The starting design is a 65-residue minibinder that lies against a heme-binding protein from Enterococcus casseliflavus, mostly by way of its own second helix.

Target: MRLVIAIDQYVKRNYPKPVGIKVVHQGLPIIRFLMAGRKESPWLERKERTVLESGHSSLYVYAQKDRDIQFAKWAQDERYAICGGGFPIIEDRKVTGAICVSGLAHLEDHKVITEVLKQMI

Starting design: HNVDIDGLLFEMERLIKRLPGYVREAVEDAYALLLIEIKDYSEKEKKEIVKEFFKKVKKVLKELN

Modelled complex:
Amino acid sequence: MRLVIAIDQYVKRNYPKPVGIKVVHQGLPIIRFLMAGRKESPWLERKERTVLESGHSSLYVYAQKDRDIQFAKWAQDERYAICGGGFPIIEDRKVTGAICVSGLAHLEDHKVITEVLKQMI
Amino acid sequence: HNVDIDGLLFEMERLIKRLPGYVREAVEDAYALLLIEIKDYSEKEKKEIVKEFFKKVKKVLKELN
């Protein structure tokens, strides 16, 4: 809950556009929140799938798509998102969830997550 | 010259996987951003930059244990 509120506040302060936010933990959708004015889109679930199936952020997958055959195939598959905005929750050595943001340029979607996480530590 | 860039990246990625929790998340984030930044650099420049990043990750692992 605090994470989603923090993301909402960060985006309102720093960007002119609303985003969608999704948090999944241990296979359960904890929250799916669209800021006012944000339309439904499949991008949150595409980023979620990319994080959970790769074990990495969707920006990492984007950075590696030219070196990994599987990631290159995902670039042509509408179920995945080869772009920033999906970030893993890692507990112990396992990815147990994902934090997803969609609505900005993909590097800014990623940055929203990482900057908010830095502030909450 | 004894290791090409792909071999160096592979070894880096194996080392990163050994990092715990939020440390791994932070290092992978920095690594992904680094790869995006240097995408169009020469192989020589990529090796130099990635070797420096590798030293930093090794230092972090040493400090954790």

Along that helix, binder Tyr31, Ala32, Leu33, Leu35 and Ile36 cover a helical patch of the target made of Leu59, Tyr60, Tyr62 and Ala63. Binder Glu25 rests on a target strand, while Asp6, Leu9 and Glu13 in the first helix meet target Arg67. Nothing here is measured in a lab: every structure and outcome is a computed prediction.

The first design changes binder Glu25 to Lys. The glutamate lies against target Phe87, Pro88 and Ile90 and hydrogen-bonds to the Ile90 backbone. Grafting on this replacement greatly loosens the predicted grip. No reliable binding arrangement emerges, perhaps because a long, positive side chain suits this strand poorly.

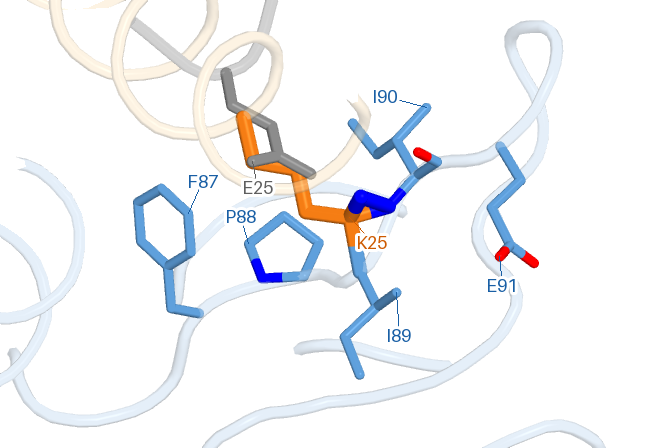
Glu25 to Lys near target Phe87, Pro88 and Ile90, with the old side chain gray, the new one orange and target residues blue. These views use one predicted model apiece and draw its polar contacts as dashes; the discussion ignores those that don't recur across predictions.

Next, binder Tyr31, which leans on target Tyr60, becomes Leu. The computed verdict is sharply reduced binding. The binder's placement turns uncertain, suggesting that leucine cannot stand in for the larger, hydroxyl-tipped ring.

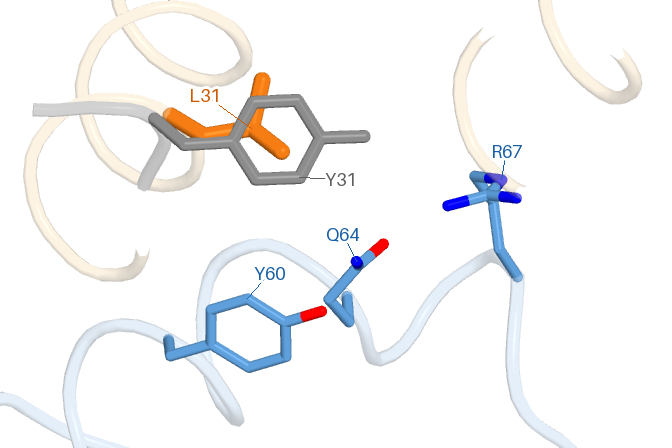
Tyr31 to Leu, overlaid on the earlier pose, beside target Tyr60, Gln64 and Arg67.

Binder Ile36 nestles against target Leu59, Tyr62 and Ala63. Changing Ile36 to Arg is predicted to make the design bind far worse. It finds no dependable position, plausibly because a charge now faces a greasy patch.

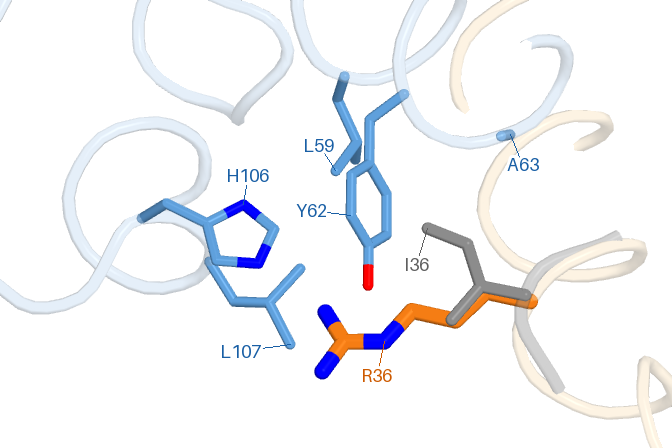
Ile36 to Arg, overlaid on the earlier pose, beside target Leu59, Tyr62 and Ala63.

Back at target Phe87, Pro88 and Ile90, another design changes binder Glu25 to Ser. This improves the modelled grip, and the design becomes the current lead. Serine touches only Phe87, while binder Tyr22 gains contact with target Ile121. A small side chain may fit here more easily than glutamate or lysine.

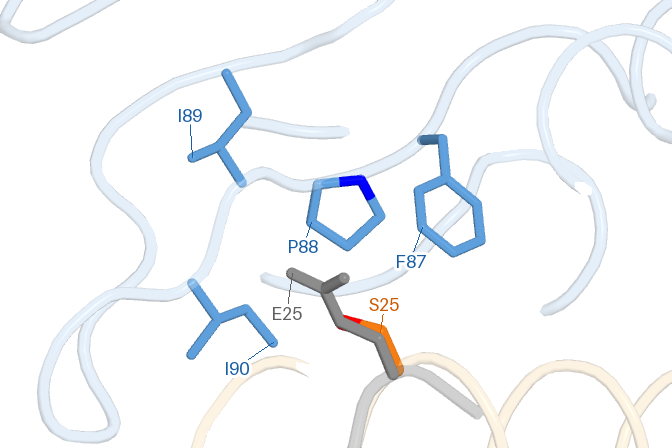
Glu25 to Ser beside target Phe87 through Ile90.

With Ser25 carried forward, binder Arg24, which rests on target Ile90, becomes Phe. The verdict is much improved predicted binding, making this the current lead. Phe24 itself has no consistent target contact, but the binder shifts. Its Leu9 and Glu13 let go of target Arg67, Glu13 also leaves Gln64, and its Glu11 and Arg14 form salt bridges with target Lys118 and Glu115, respectively. The gain probably comes from this new seating.

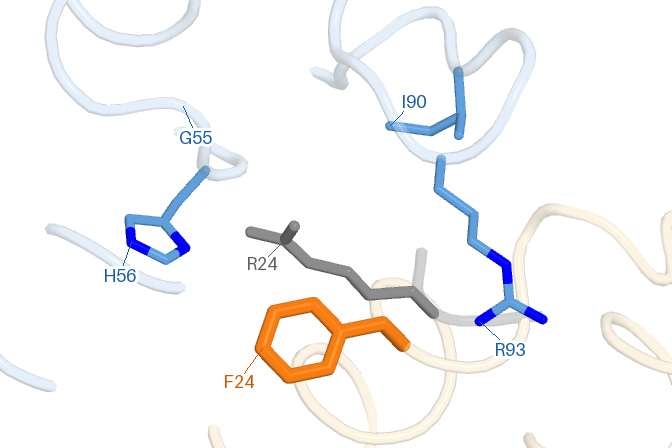
Arg24 to Phe with target Gly55, His56, Ile90 and Arg93.

Binder Glu11 now pairs with target Lys118 but also sits near the like-charged Glu115. Changing Glu11 to Ser makes the design bind worse in the prediction. Serine hydrogen-bonds to Lys118, which seems a poor trade for a salt bridge, even with the repulsion gone.

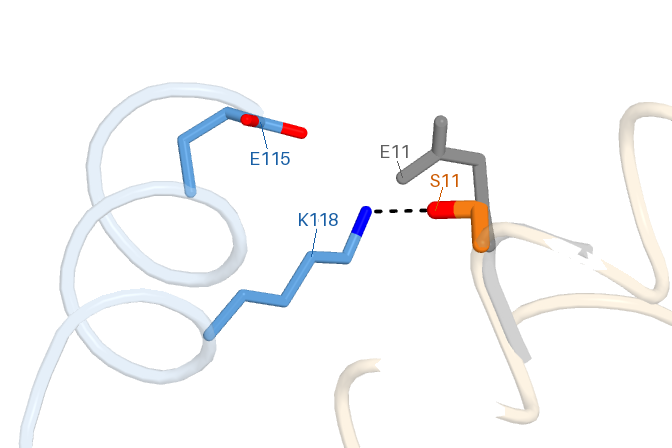
Glu11 to Ser beside target Glu115 and Lys118.

Binder Glu28 hydrogen-bonds to target His56 and lies against both it and Tyr60. Grafting Glu28 to Leu onto the current lead greatly weakens its expected grip. No convincing complex forms, possibly because leucine cannot supply that hydrogen bond.

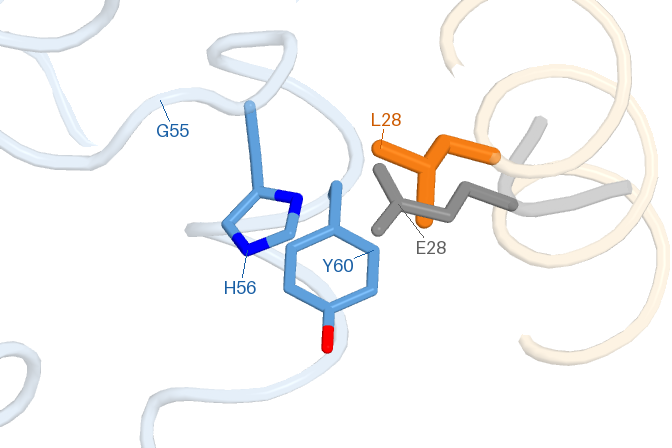
Glu28 to Leu beside target His56 and Tyr60.

Binder Arg14 to Glu reverses the charge of a residue that pairs with target Glu115 and presses against the positive Lys118. The computed verdict is reduced binding. Glu14 only grazes Lys118, and the lost salt bridge likely outweighs new contacts from binder Asp29 and Ala32 to target His110 and Leu59.

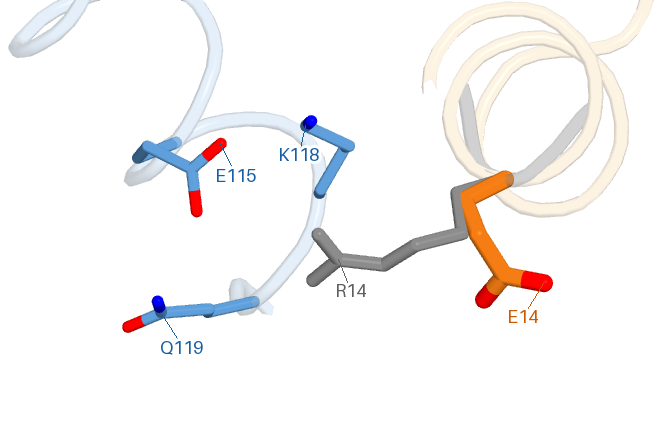
Arg14 to Glu beside target Glu115, Lys118 and Gln119.

Binder Ala32 sits against target Tyr60. With Ala32 to Asp, the design is expected to bind far worse. Aspartate touches target Leu59, Tyr60 and Ala63, while binder Leu35 loses Ala63. Burying a charge among these largely nonpolar neighbors is the likely cost.

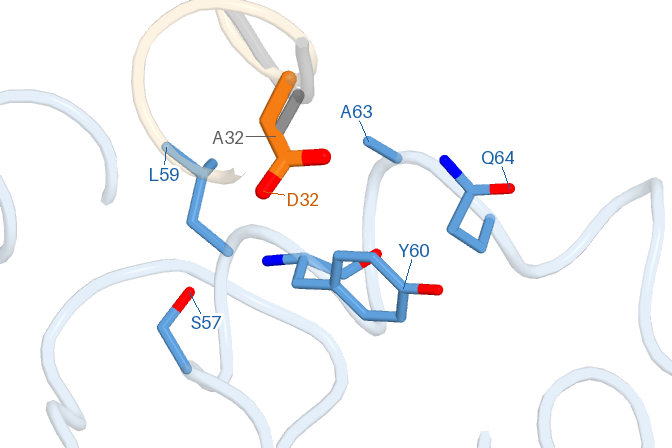
Ala32 to Asp among target Leu59, Tyr60 and Ala63.

In the binder's loop, Tyr22 lies across target Phe87, Ile89 and Ile90 and hydrogen-bonds to the Ile90 backbone. Changing Tyr22 to Phe loosens the predicted grip dramatically, leaving no trustworthy placement. Only the hydroxyl is removed, so its hydrogen bond looks like an anchor.

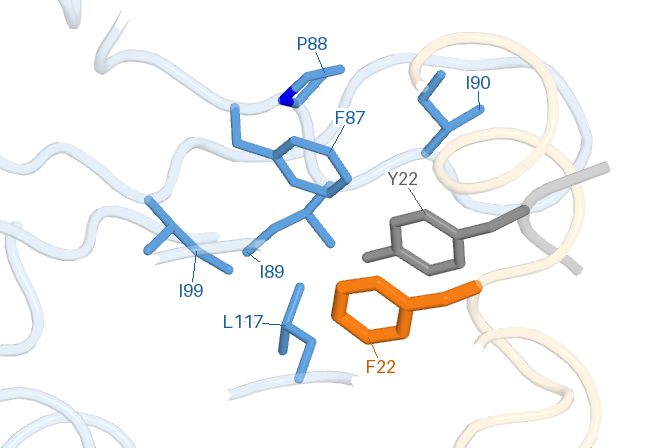
Tyr22 to Phe beside target Phe87, Ile89 and Ile90.

Binder Glu11, the salt-bridge partner of target Lys118, next becomes Ile. The verdict is greatly reduced predicted binding. The complex is poorly defined, perhaps because isoleucine offers the lysine neither a charge nor a hydrogen bond.

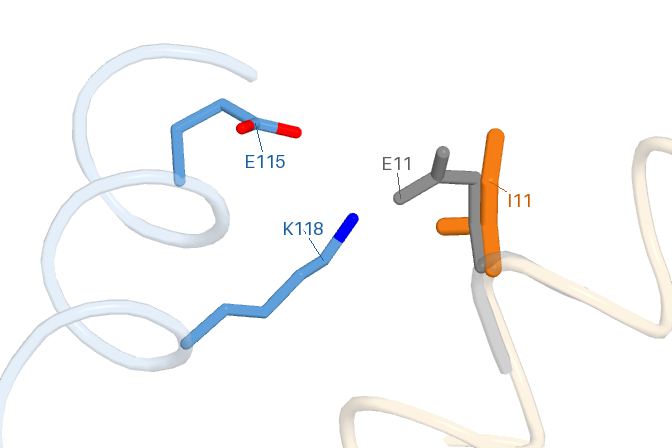
Glu11 to Ile beside target Glu115 and Lys118.

Binder Glu28 to Gln neutralizes the side chain that meets target His56 and Tyr60. The design is predicted to bind about the same, and the current lead stays. Glutamine keeps the His56 hydrogen bond and the Tyr60 contact, while binder Arg18 picks up target Ile121. Shape and hydrogen bonding appear to matter more than charge at position 28.

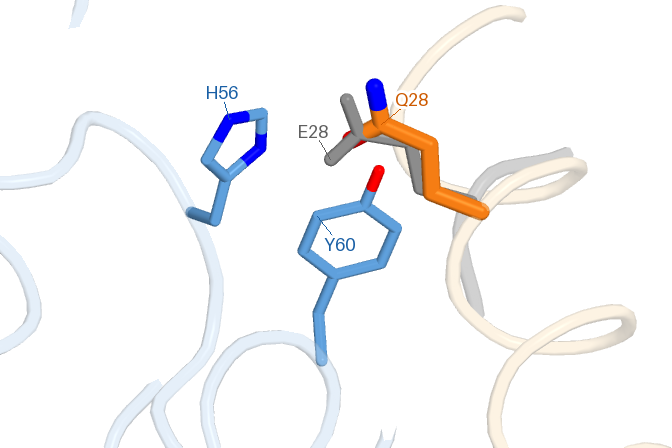
Glu28 to Gln beside target His56 and Tyr60.

At the same contact with target His56 and Tyr60, binder Glu28 becomes Tyr. The modelled grip is far looser, with no settled position. Tyrosine can hydrogen-bond, but its ring may be too bulky to do so here.

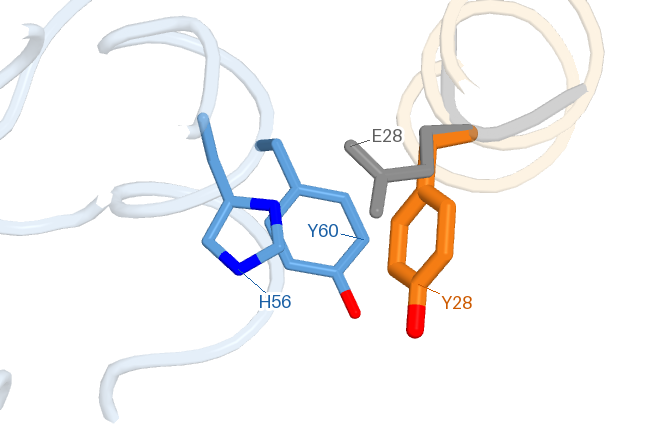
Glu28 to Tyr, overlaid on the earlier pose, beside target His56 and Tyr60.

Binder Leu19, in the loop, touches target Leu117. The computed verdict on Leu19 to His is essentially unchanged binding, and the replacement is not kept. Histidine retains the contact and adds a hydrogen bond to the Leu117 backbone, apparently for little net benefit.

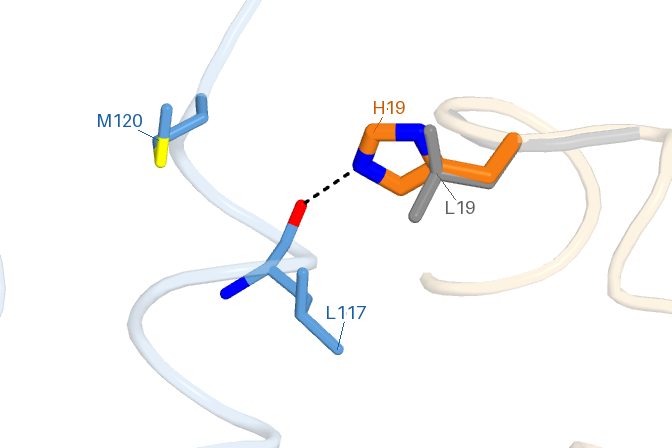
Leu19 to His beside target Leu117 and Met120.

Binder Leu15 rests against target Lys118. Changing Leu15 to Ile is predicted to make the design bind much worse. Isoleucine still touches Lys118, and binder Arg18 gains contact with target Ile121, so the contacts do not explain the drop.

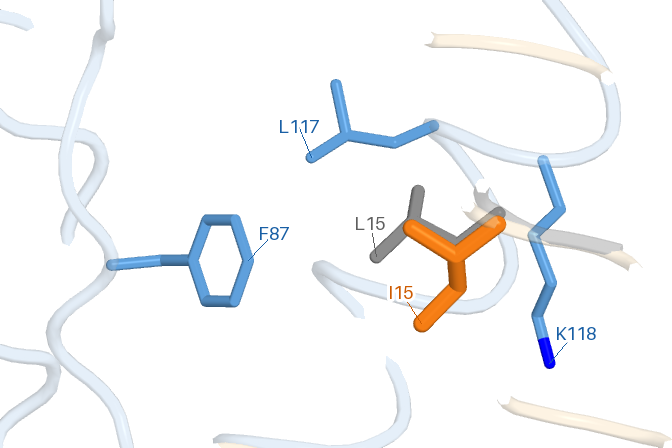
Leu15 to Ile with target Phe87, Leu117 and Lys118.

Another design changes binder Glu11 to Leu, opposite target Glu115 and Lys118. Grafted onto the current lead, it severely weakens the predicted grip. As with isoleucine, the binder cannot be placed reliably, which suggests that this charged neighborhood needs a polar partner.

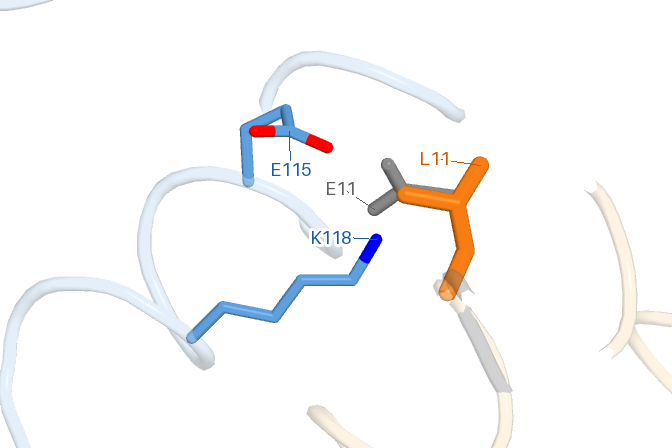
Glu11 to Leu beside target Glu115 and Lys118.

Binder Glu28, the hydrogen-bond partner of target His56, now becomes Arg. The verdict is a steep fall in expected binding, with no clear arrangement. Arginine's length or positive charge may be at fault in a spot that accepts glutamate and glutamine.

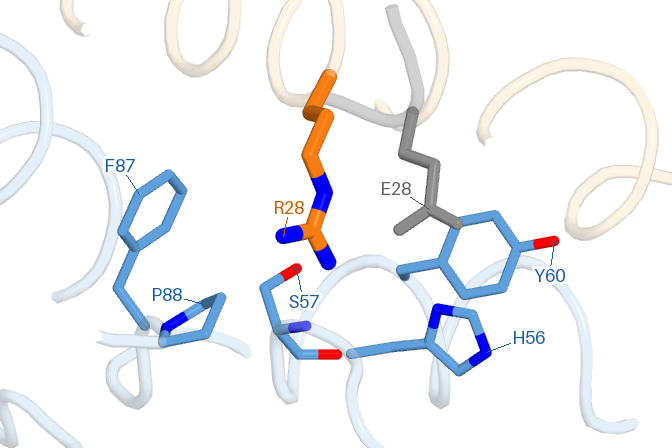
Glu28 to Arg, overlaid on the earlier pose, near target His56, Tyr60 and Phe87.

Binder Leu19 to Arg revisits the contact with target Leu117. This design is predicted to bind better and becomes the current lead. Arginine hydrogen-bonds to the backbones of target Leu117 and Met120, while binder Arg18 gains contact with Ile121 and loses a bond to the Lys118 backbone. Longer reach may be arginine's advantage over histidine.

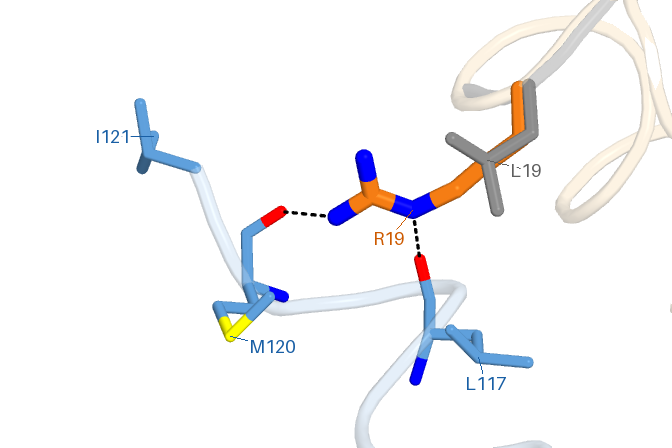
Leu19 to Arg beside target Leu117, Met120 and Ile121.

With Arg19 in place, binder Arg18 lies against target Lys118 and Ile121 and hydrogen-bonds to the backbones of Met120 and Ile121. Changing Arg18 to Tyr loosens the computed grip. Tyrosine touches target Lys118 and Gln119 but makes none of those backbone bonds, which probably explains the decline.

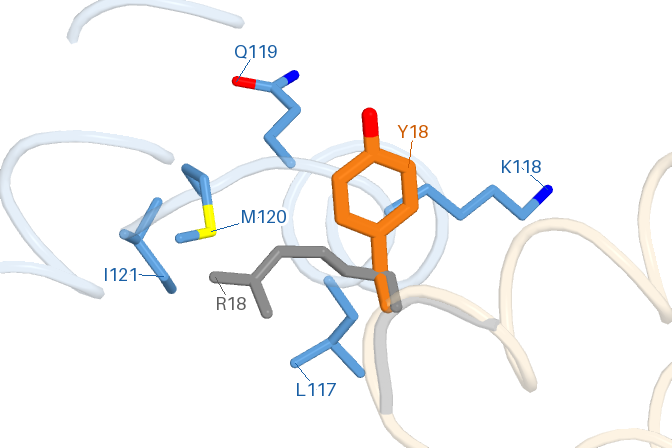
Arg18 to Tyr beside target Leu117 through Ile121.

The best design overall combines Glu25 to Ser, Arg24 to Phe and Leu19 to Arg, and is predicted to bind far better than the start, with a confidently modelled interface.

Final design: HNVDIDGLLFEMERLIKRRPGYVFSAVEDAYALLLIEIKDYSEKEKKEIVKEFFKKVKKVLKELN

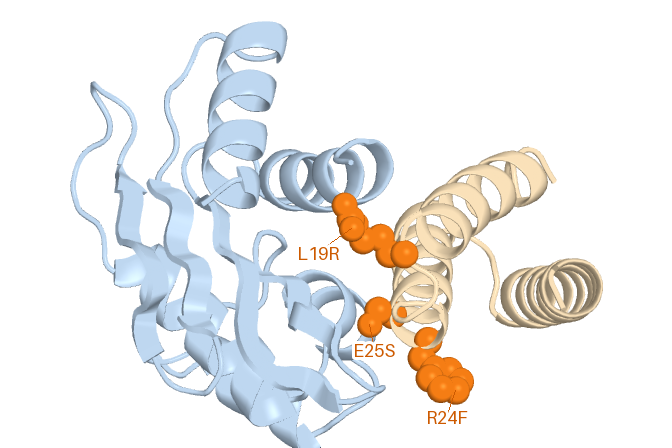
The final complex, with the target pale blue, the binder pale orange and the replaced side chains Arg19, Phe24 and Ser25 as orange spheres.

Against the target patch from Leu59 to Ala63, the predictions favor an uncharged, largely hydrophobic binder face: Tyr31, Ala32, Leu33, Leu35 and Ile36, with Tyr31 hydrogen-bonding to nearby target Arg67 in the final design. Beside it, they favor Glu or Gln at binder position 28 for target His56. Along the target strand from Phe87 to Ile90, they favor the hydroxyl of binder Tyr22 and a small Ser25, with Phe24 apparently helping indirectly.

Near the target's C-terminus, the predictions favor complementary charges, binder Glu11 for target Lys118 and binder Arg14 for target Glu115, along with binder Leu15 and arginines at 18 and 19 that reach the target backbone. In the binder, they most strongly disfavor Asp at 32, Arg at 36, Lys at 25, hydrophobic residues at 11, Leu at 31, and Leu, Tyr or Arg at 28. Even the modest-looking Tyr22 to Phe and Leu15 to Ile carry large predicted costs.